The target was the transcriptional repressor NrdR from Chloroflexota.

Target sequence: MKCPYCEAGESKVTDSRDAENGVRRRRECLSCGRRFTTHEQVRLPVLLVDKRDGRRQEFNRDKLISGIDMACTRRPISRRDIDRLADDIETELQRLGSGVVKSRDLGLMVLERLRILDEVAYMRYASVYYDFQAAGDFEEQAQSLRQGQPEPLVSVAAVSNRRTRTRSAPRRSAPGRRPTA

Starting minibinder sequence: DEKEEEVKKLLKKLEKNGYKKAFKFFTKFFERILKKDPEKKEEGLEDLIDIIEFIVESSSGELEKIIDI

Predicted complex (target, then binder):
């Protein structure tokens, strides 16, 4: 760290304190004896999103929240729930450390979490997201799941016959058995 | 009944607006719902109306928020 007065490169830290956006340190130059303050901040890598048209844009938390909020219109889902969902996704993306995420994969991360939160919001999101993105990304998913019918929008567990708004499905403790009418 | 007809009307709107994959999926979903017990059938029809109505009645600008993430 260069001294701002004499440009010598050696200083000692005489005090460190947590600051609003990092660490504030008081330093004393070992060459000229003058004191100065530095601020140290963590710089996170910029996260990029590969859009389906080949463009690359910065990840935008507000866009993510806006899309989730739209799917949650008139659903019993709080703003806090939406914020937590977005925070969880951001944390996951930072942990992966790649610096880039495909738009398709980001959408899947939303869908996985929405399904647990509200099945109707999940179906709204999935229907719009996949129908508008079907040309390239959906074909890619269908190829990996090819078995006759390409129905990646809703899993068996997401069928509405087992869910109500706030009601939980009965827990089955007994393992394995054939289904009976 | 009135909810079954409302679903059929909404499904036609889905197809008209170009939501071909959603139309195919919810048509199959509708057929499954019609086979259920009366209580579960009623719940499924209500959910289906909610979902399809959201898609067909939202503006393109509102739906773009879901797509452009």
């Amino acid at each position: 760290m260069k001294c701002p007065y004499c440009e010598a490169g050696e200083s000692k830290v005489t005090d460190s304190r947590d600051a609003e956006n990092g660490v504030r340190r008081r330093r004393e130059c070992l060459s000229c004896g003058r004191r100065f303050t530095t601020h140290e901040q963590v710089r996170l890598p910029v996260l990029l999103v590969d859009k389906r048209d080949g463009r690359r844009q910065e990840f935008n938390r507000d866009k993510l929240i806006s899309g989730i909020d739209m799917a949650c219109t008139r659903r019993p889902i709080s703003r806090r729930d939406i914020d937590r969902l977005a925070d969880d996704i951001e944390t996951e993306l930072q942990r992966l450390g790649s610096g880039v995420v495909k738009s398709r994969d980001l959408g899947l991360m939303v869908l996985e979490r929405l399904r647990i939160l509200d099945e109707v919001a999940y179906m709204r999101y999935a229907s719009v997201y996949y129908d508008f993105q079907a040309a390239g990304d959906f074909e890619e998913q269908a190829q990996s799941l090819r078995q006759g019918q390409p129905e990646p929008l809703v899993s068996v567990a997401a069928v509405s016959n087992r869910r109500t708004r706030t009601r939980s499905a009965p827990r089955r403790s007994a393992p394995g058995r054939r289904p009976t009418a | 009944d009135e909810k079954e007809e409302e679903v059929k009307k909404l499904l036609k709107k889905l197809e008209k607006n170009g939501y071909k994959k959603a139309f195919k999926f919810f048509t199959k979903f509708f057929e499954r719902i019609l086979k259920k017990d009366p209580e579960k059938k009623e719940e499924g029809l209500e959910d289906l109306i909610d979902i399809i109505e959201f898609i067909v009645e939202s503006s393109s600008g509102e739906l773009e928020k879901i797509i452009d993430i």

All structures and binding effects described here were computed rather than measured, and however plausible, they remain predictions.

For K21M, the predicted effect on binding was unfavorable. In the starting design, Lys21 of binder helix 2 hydrogen-bonded to the backbone of target Ala134 and lay against Phe138. Methionine still reached Phe138, and its backbone bonded to target Asp131, but its side chain could not donate a hydrogen bond, which may explain the loss.

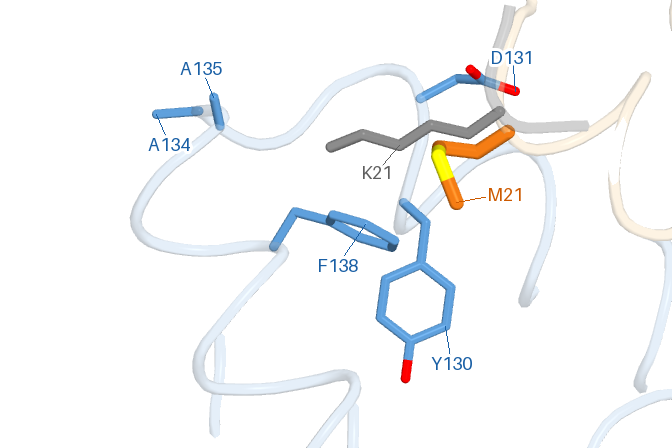
K21M near target Asp131, Ala134 and Phe138, with the old side chain in gray, the new one in orange and target residues in blue. Here and below, any dashes link polar atoms that lie close in one sampled model; the discussion ignores those that don't recur across predictions.

The binder was next changed by I67V, and predicted binding was enhanced. Ile67, in binder helix 4, touched target Val128 and Phe132; valine kept both and added Tyr129, while binder Glu64 also came against Phe132. The smaller side chain may have let the helix settle more closely on this hydrophobic surface. This variant became the current lead.

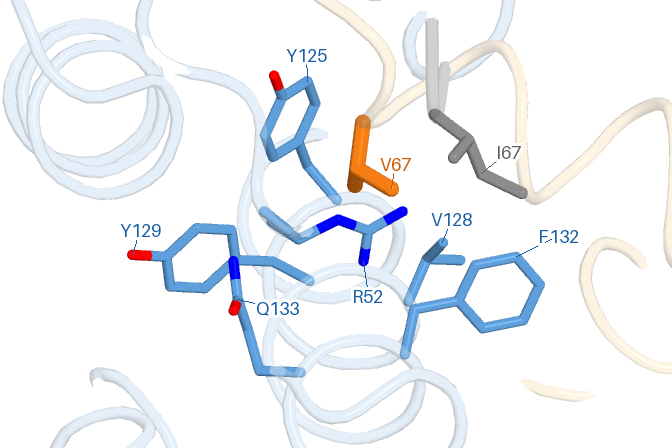
I67V among target Tyr125, Val128, Tyr129 and Phe132.

Once F25L was introduced, the modelled interaction persisted at about the same strength. This helix 2 position exchanged target Pro152 for Phe138 and Glu139, an apparently even trade, and the mutation was not kept.

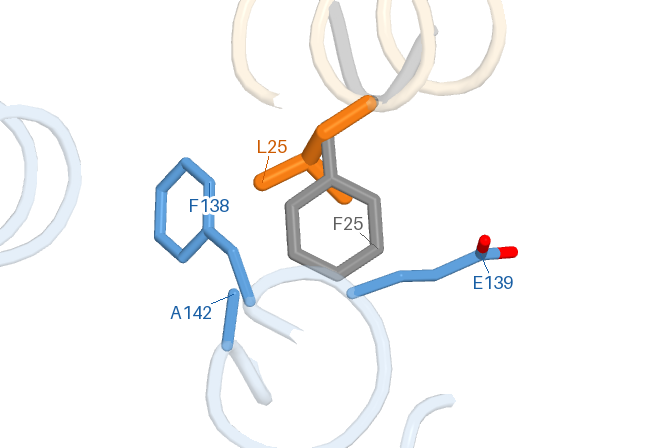
F25L beside target Phe138, Glu139 and Ala142, with the old binder superimposed on the new pose.

The K24A variant's predicted grip on the target was looser than the current lead's. Neither lysine nor alanine at this helix 2 position touched the target consistently, so although the binder shifted, the contacts did not explain the result.

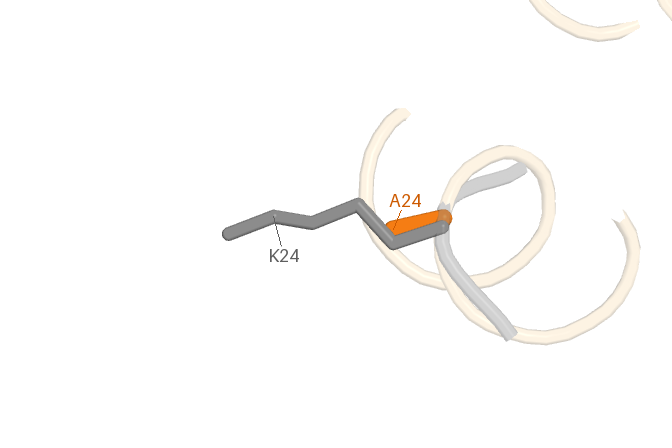
K24A with the old binder superimposed on the new pose and no target residue near enough to draw.

For K21Y, the computed verdict on binding was unfavorable. In the current lead, binder Lys21 hydrogen-bonded to the backbone of target Tyr130. Tyrosine lost that bond and instead rested against Tyr130 and Phe138. Together with K21M, this suggested that nonpolar packing could not replace the bond from lysine to the target backbone.

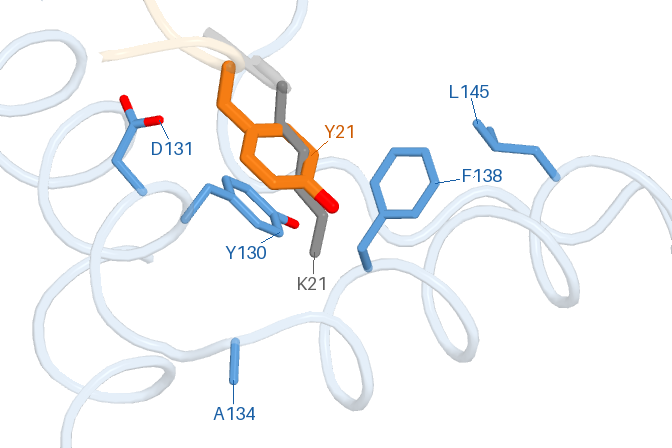
K21Y near target Tyr130, Asp131, Ala134 and Phe138.

Changing the binder by L63Y brought a large impairment in predicted binding. Leu63 of helix 4 had sat against target Val128 and Phe132, whereas the tyrosine variant could not be placed reliably on the target. The bulky, hydroxyl-bearing ring may not have fitted the space that leucine occupied.

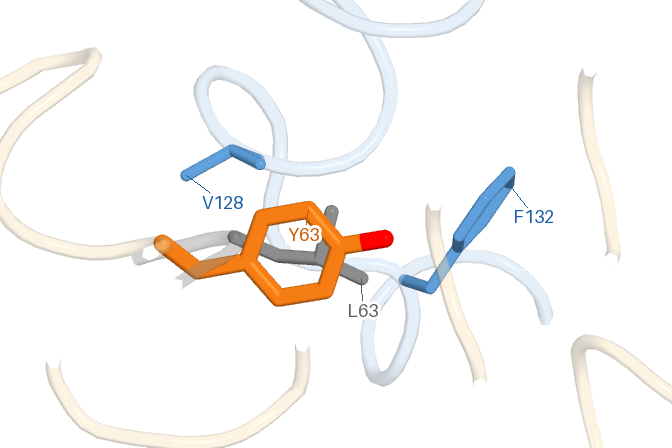
L63Y with target Val128 and Phe132.

With K20Y introduced, the modelled interaction weakened. Lys20, in binder helix 2, had formed a backbone hydrogen bond to target Asp131; tyrosine made no lasting contact. Binder Lys21 and Ala22 lost their backbone bonds to Asp131 too, suggesting that this end of the helix had been displaced.

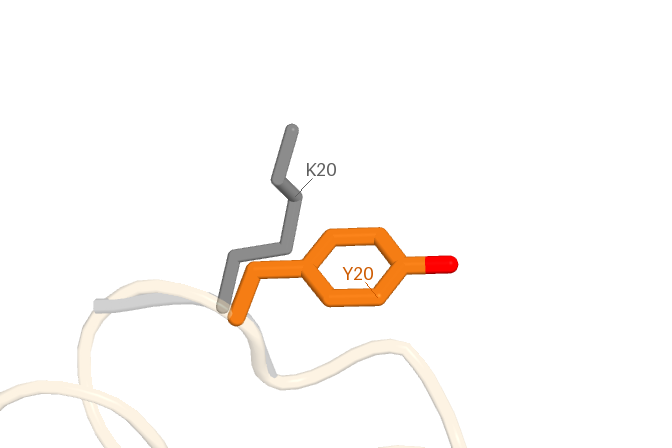
K20Y with the old binder overlaid on the new pose and no target residue within drawing range.

The L63I variant was predicted to hold the target far more loosely than the current lead. Isoleucine met the same target residues as leucine, Val128 and Phe132, so its partners alone did not explain the drop. Branching nearer the backbone may have altered how helix 4 was seated; elsewhere, binder Asp50 parted from target Val120.

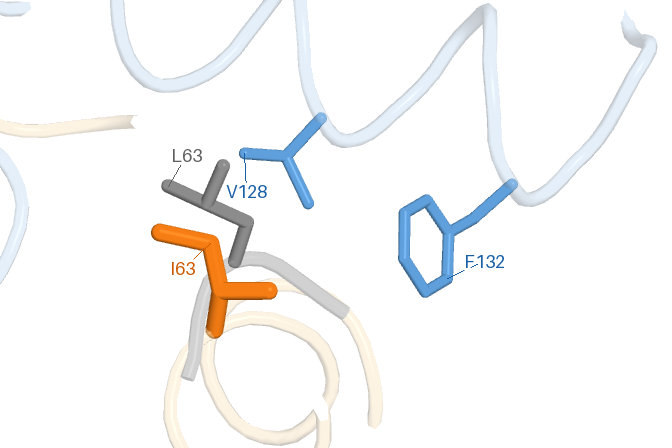
L63I with target Val128 and Phe132.

In the case of E53Y, the binding prediction was strongly unfavorable. Glu53, in binder helix 3, had no stable partner, and tyrosine only grazed target Arg74. Removing a negative charge near the target's arginines may have cost longer-range attraction, although the direct contacts said little about so large an effect.

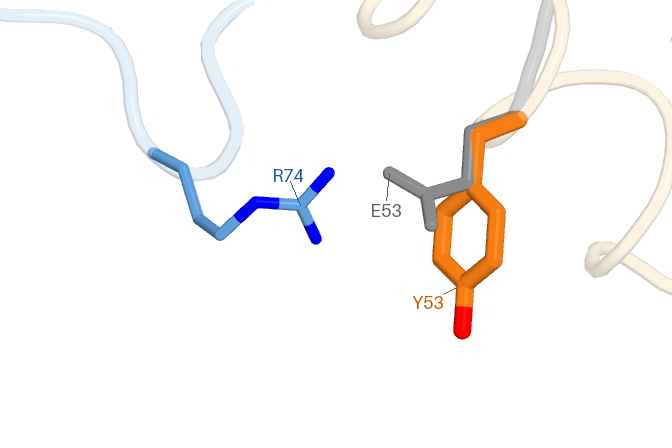
E53Y beside target Arg74, with the old binder superimposed on the new pose.

The binder was then altered by I69Y, and computed binding was impaired. At the binder's C-terminus, Ile69 lay against target Leu64 and Leu106, with a backbone hydrogen bond to Lys51. Tyrosine retained these and added hydrogen bonds to the backbone of target Ser103 and Gly107. However, binder Ile51 left target Arg124 and binder Val67 left Phe132, so the local gains may have come at the expense of the wider fit.

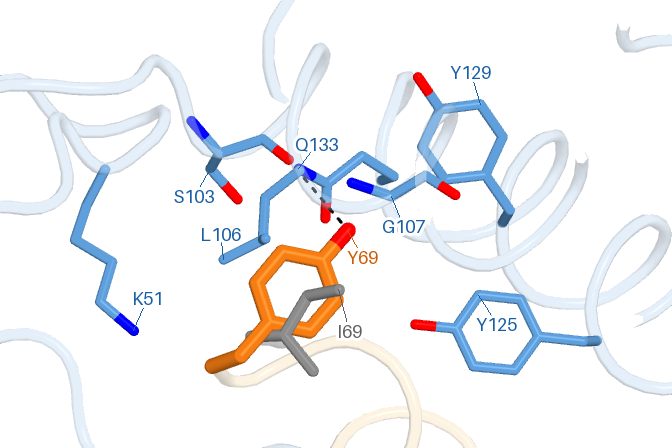
I69Y near target Lys51, Ser103, Leu106 and Gly107.

Once A22L was introduced, the predicted interaction strengthened. Ala22, in binder helix 2, had offered only a backbone hydrogen bond to target Asp131. Leucine instead packed against Ser127 and Asp131, and the added surface apparently outweighed the loss of that bond and a similar one from binder Lys21. A22L/I67V became the current lead.

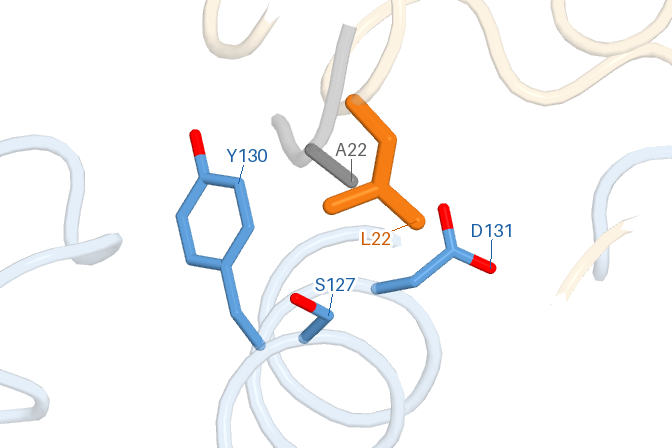
A22L beside target Ser127, Tyr130 and Asp131.

The D47N variant's modelled grip was neither appreciably tighter nor looser than before. Both side chains at this helix 3 position leaned on target Val120, suggesting that the charge mattered little there. The current lead kept its aspartate.

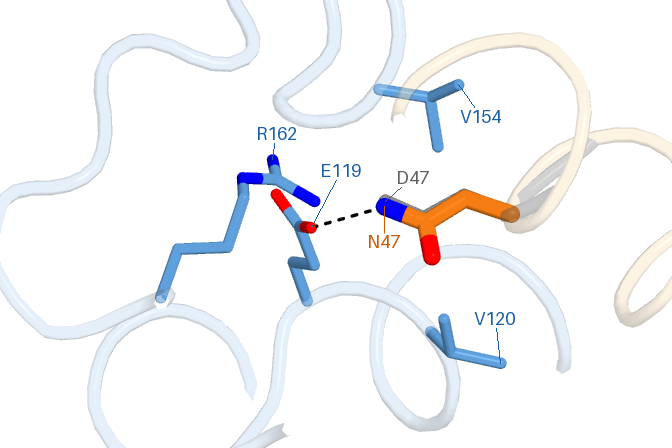
D47N near target Glu119 and Val120, with the old binder overlaid on the new pose.

For L22M, the predicted effect on binding was neutral. Methionine reached target Ser127 and Asp131 just as leucine had, so either of these longer nonpolar side chains seemed adequate. A new salt bridge from binder Lys28 to target Glu139 came with packing losses elsewhere, and leucine was retained.

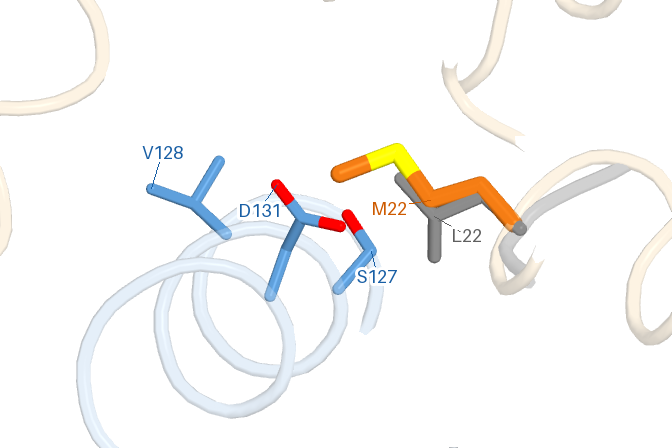
L22M near target Ser127, Val128 and Asp131, with the old binder superimposed on the new pose.

Modifying the binder by I66W greatly impaired predicted binding. Ile66, in helix 4, nestled against target Gly67, Tyr125 and Val128. Tryptophan lost Gly67 while spreading onto Met70, Ala71 and Arg124. Despite its broader reach, the rigid indole was probably too bulky to sit well between these target helices.

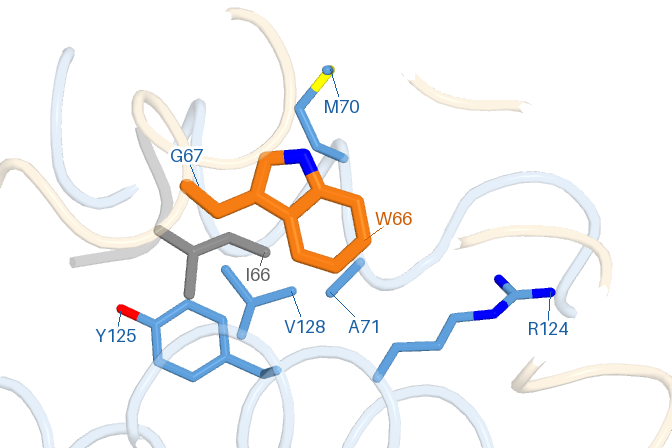
I66W among target Gly67, Met70, Ala71, Arg124, Tyr125 and Val128.

When I66Y was introduced, the computed interaction weakened sharply. Tyrosine lay against target Ser66, Gly67 and Met70, giving up isoleucine's contacts with Tyr125 and Val128, and binder Asp68 lost its salt bridge to target Lys63. Again, an aromatic ring seemed poorly accommodated.

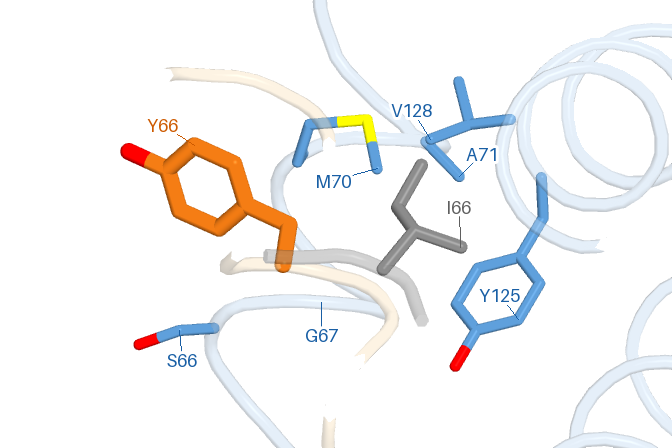
I66Y near target Ser66, Gly67, Met70, Tyr125 and Val128.

The I66M variant's predicted grip on the target was tighter than the current lead's. Methionine preserved the contacts with target Gly67, Tyr125 and Val128 and extended to Met70 and Ala71, while binder Asp68 gained a backbone hydrogen bond to target Lys63. A flexible, unbranched chain could presumably follow a groove that the rings could not. The mutation was kept.

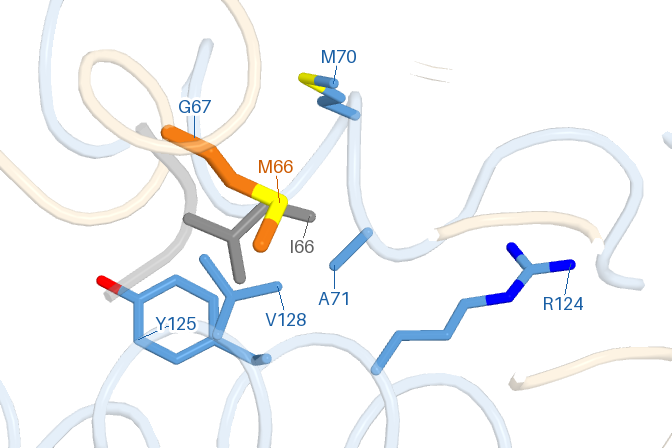
I66M among target Gly67, Met70, Ala71, Arg124, Tyr125 and Val128.

The best design overall was A22L/I66M/I67V, which was predicted to bind far better than the starting design.

Final sequence: DEKEEEVKKLLKKLEKNGYKKLFKFFTKFFERILKKDPEKKEEGLEDLIDIIEFIVESSSGELEKMVDI

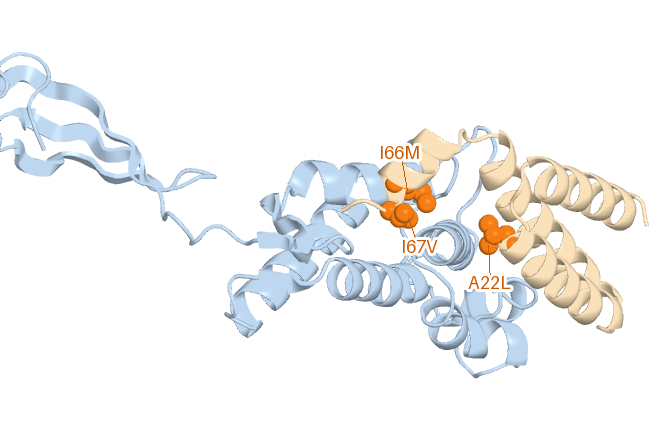
The final complex, with the target in pale blue, the binder in pale orange and the side chains that differ from the start as orange spheres.

Taken together, the predictions favored a binder that laid well-fitted aliphatic side chains on the target surface formed by Gly67, Met70, Ala71, Tyr125, Val128, Tyr129 and Phe132. On binder helix 4, this meant leucine at 63, methionine at 66 and valine at 67, followed by a terminal Ile69 against target Leu64 and Leu106. On helix 2, they favored lysines at 20, 21 and 24, and leucine or methionine at 22. Binder Phe26, Ile51 and Phe54 supplied further packing, though they were never varied.

Around this core, the final model paired acidic binder residues with basic target residues: Asp50 with Arg75 and Arg124, Glu57 with Arg74, and Asp68 with Lys51 and Lys63. These pairings were likewise untested by mutation. Binder position 25 tolerated leucine, and 47 tolerated asparagine. The predictions argued against aromatic rings at 63, 66 and 69, isoleucine at 63, and tyrosine in place of Glu53. At these hydrophobic sites, a side chain of suitable shape appeared to matter more than one that simply touched more of the target.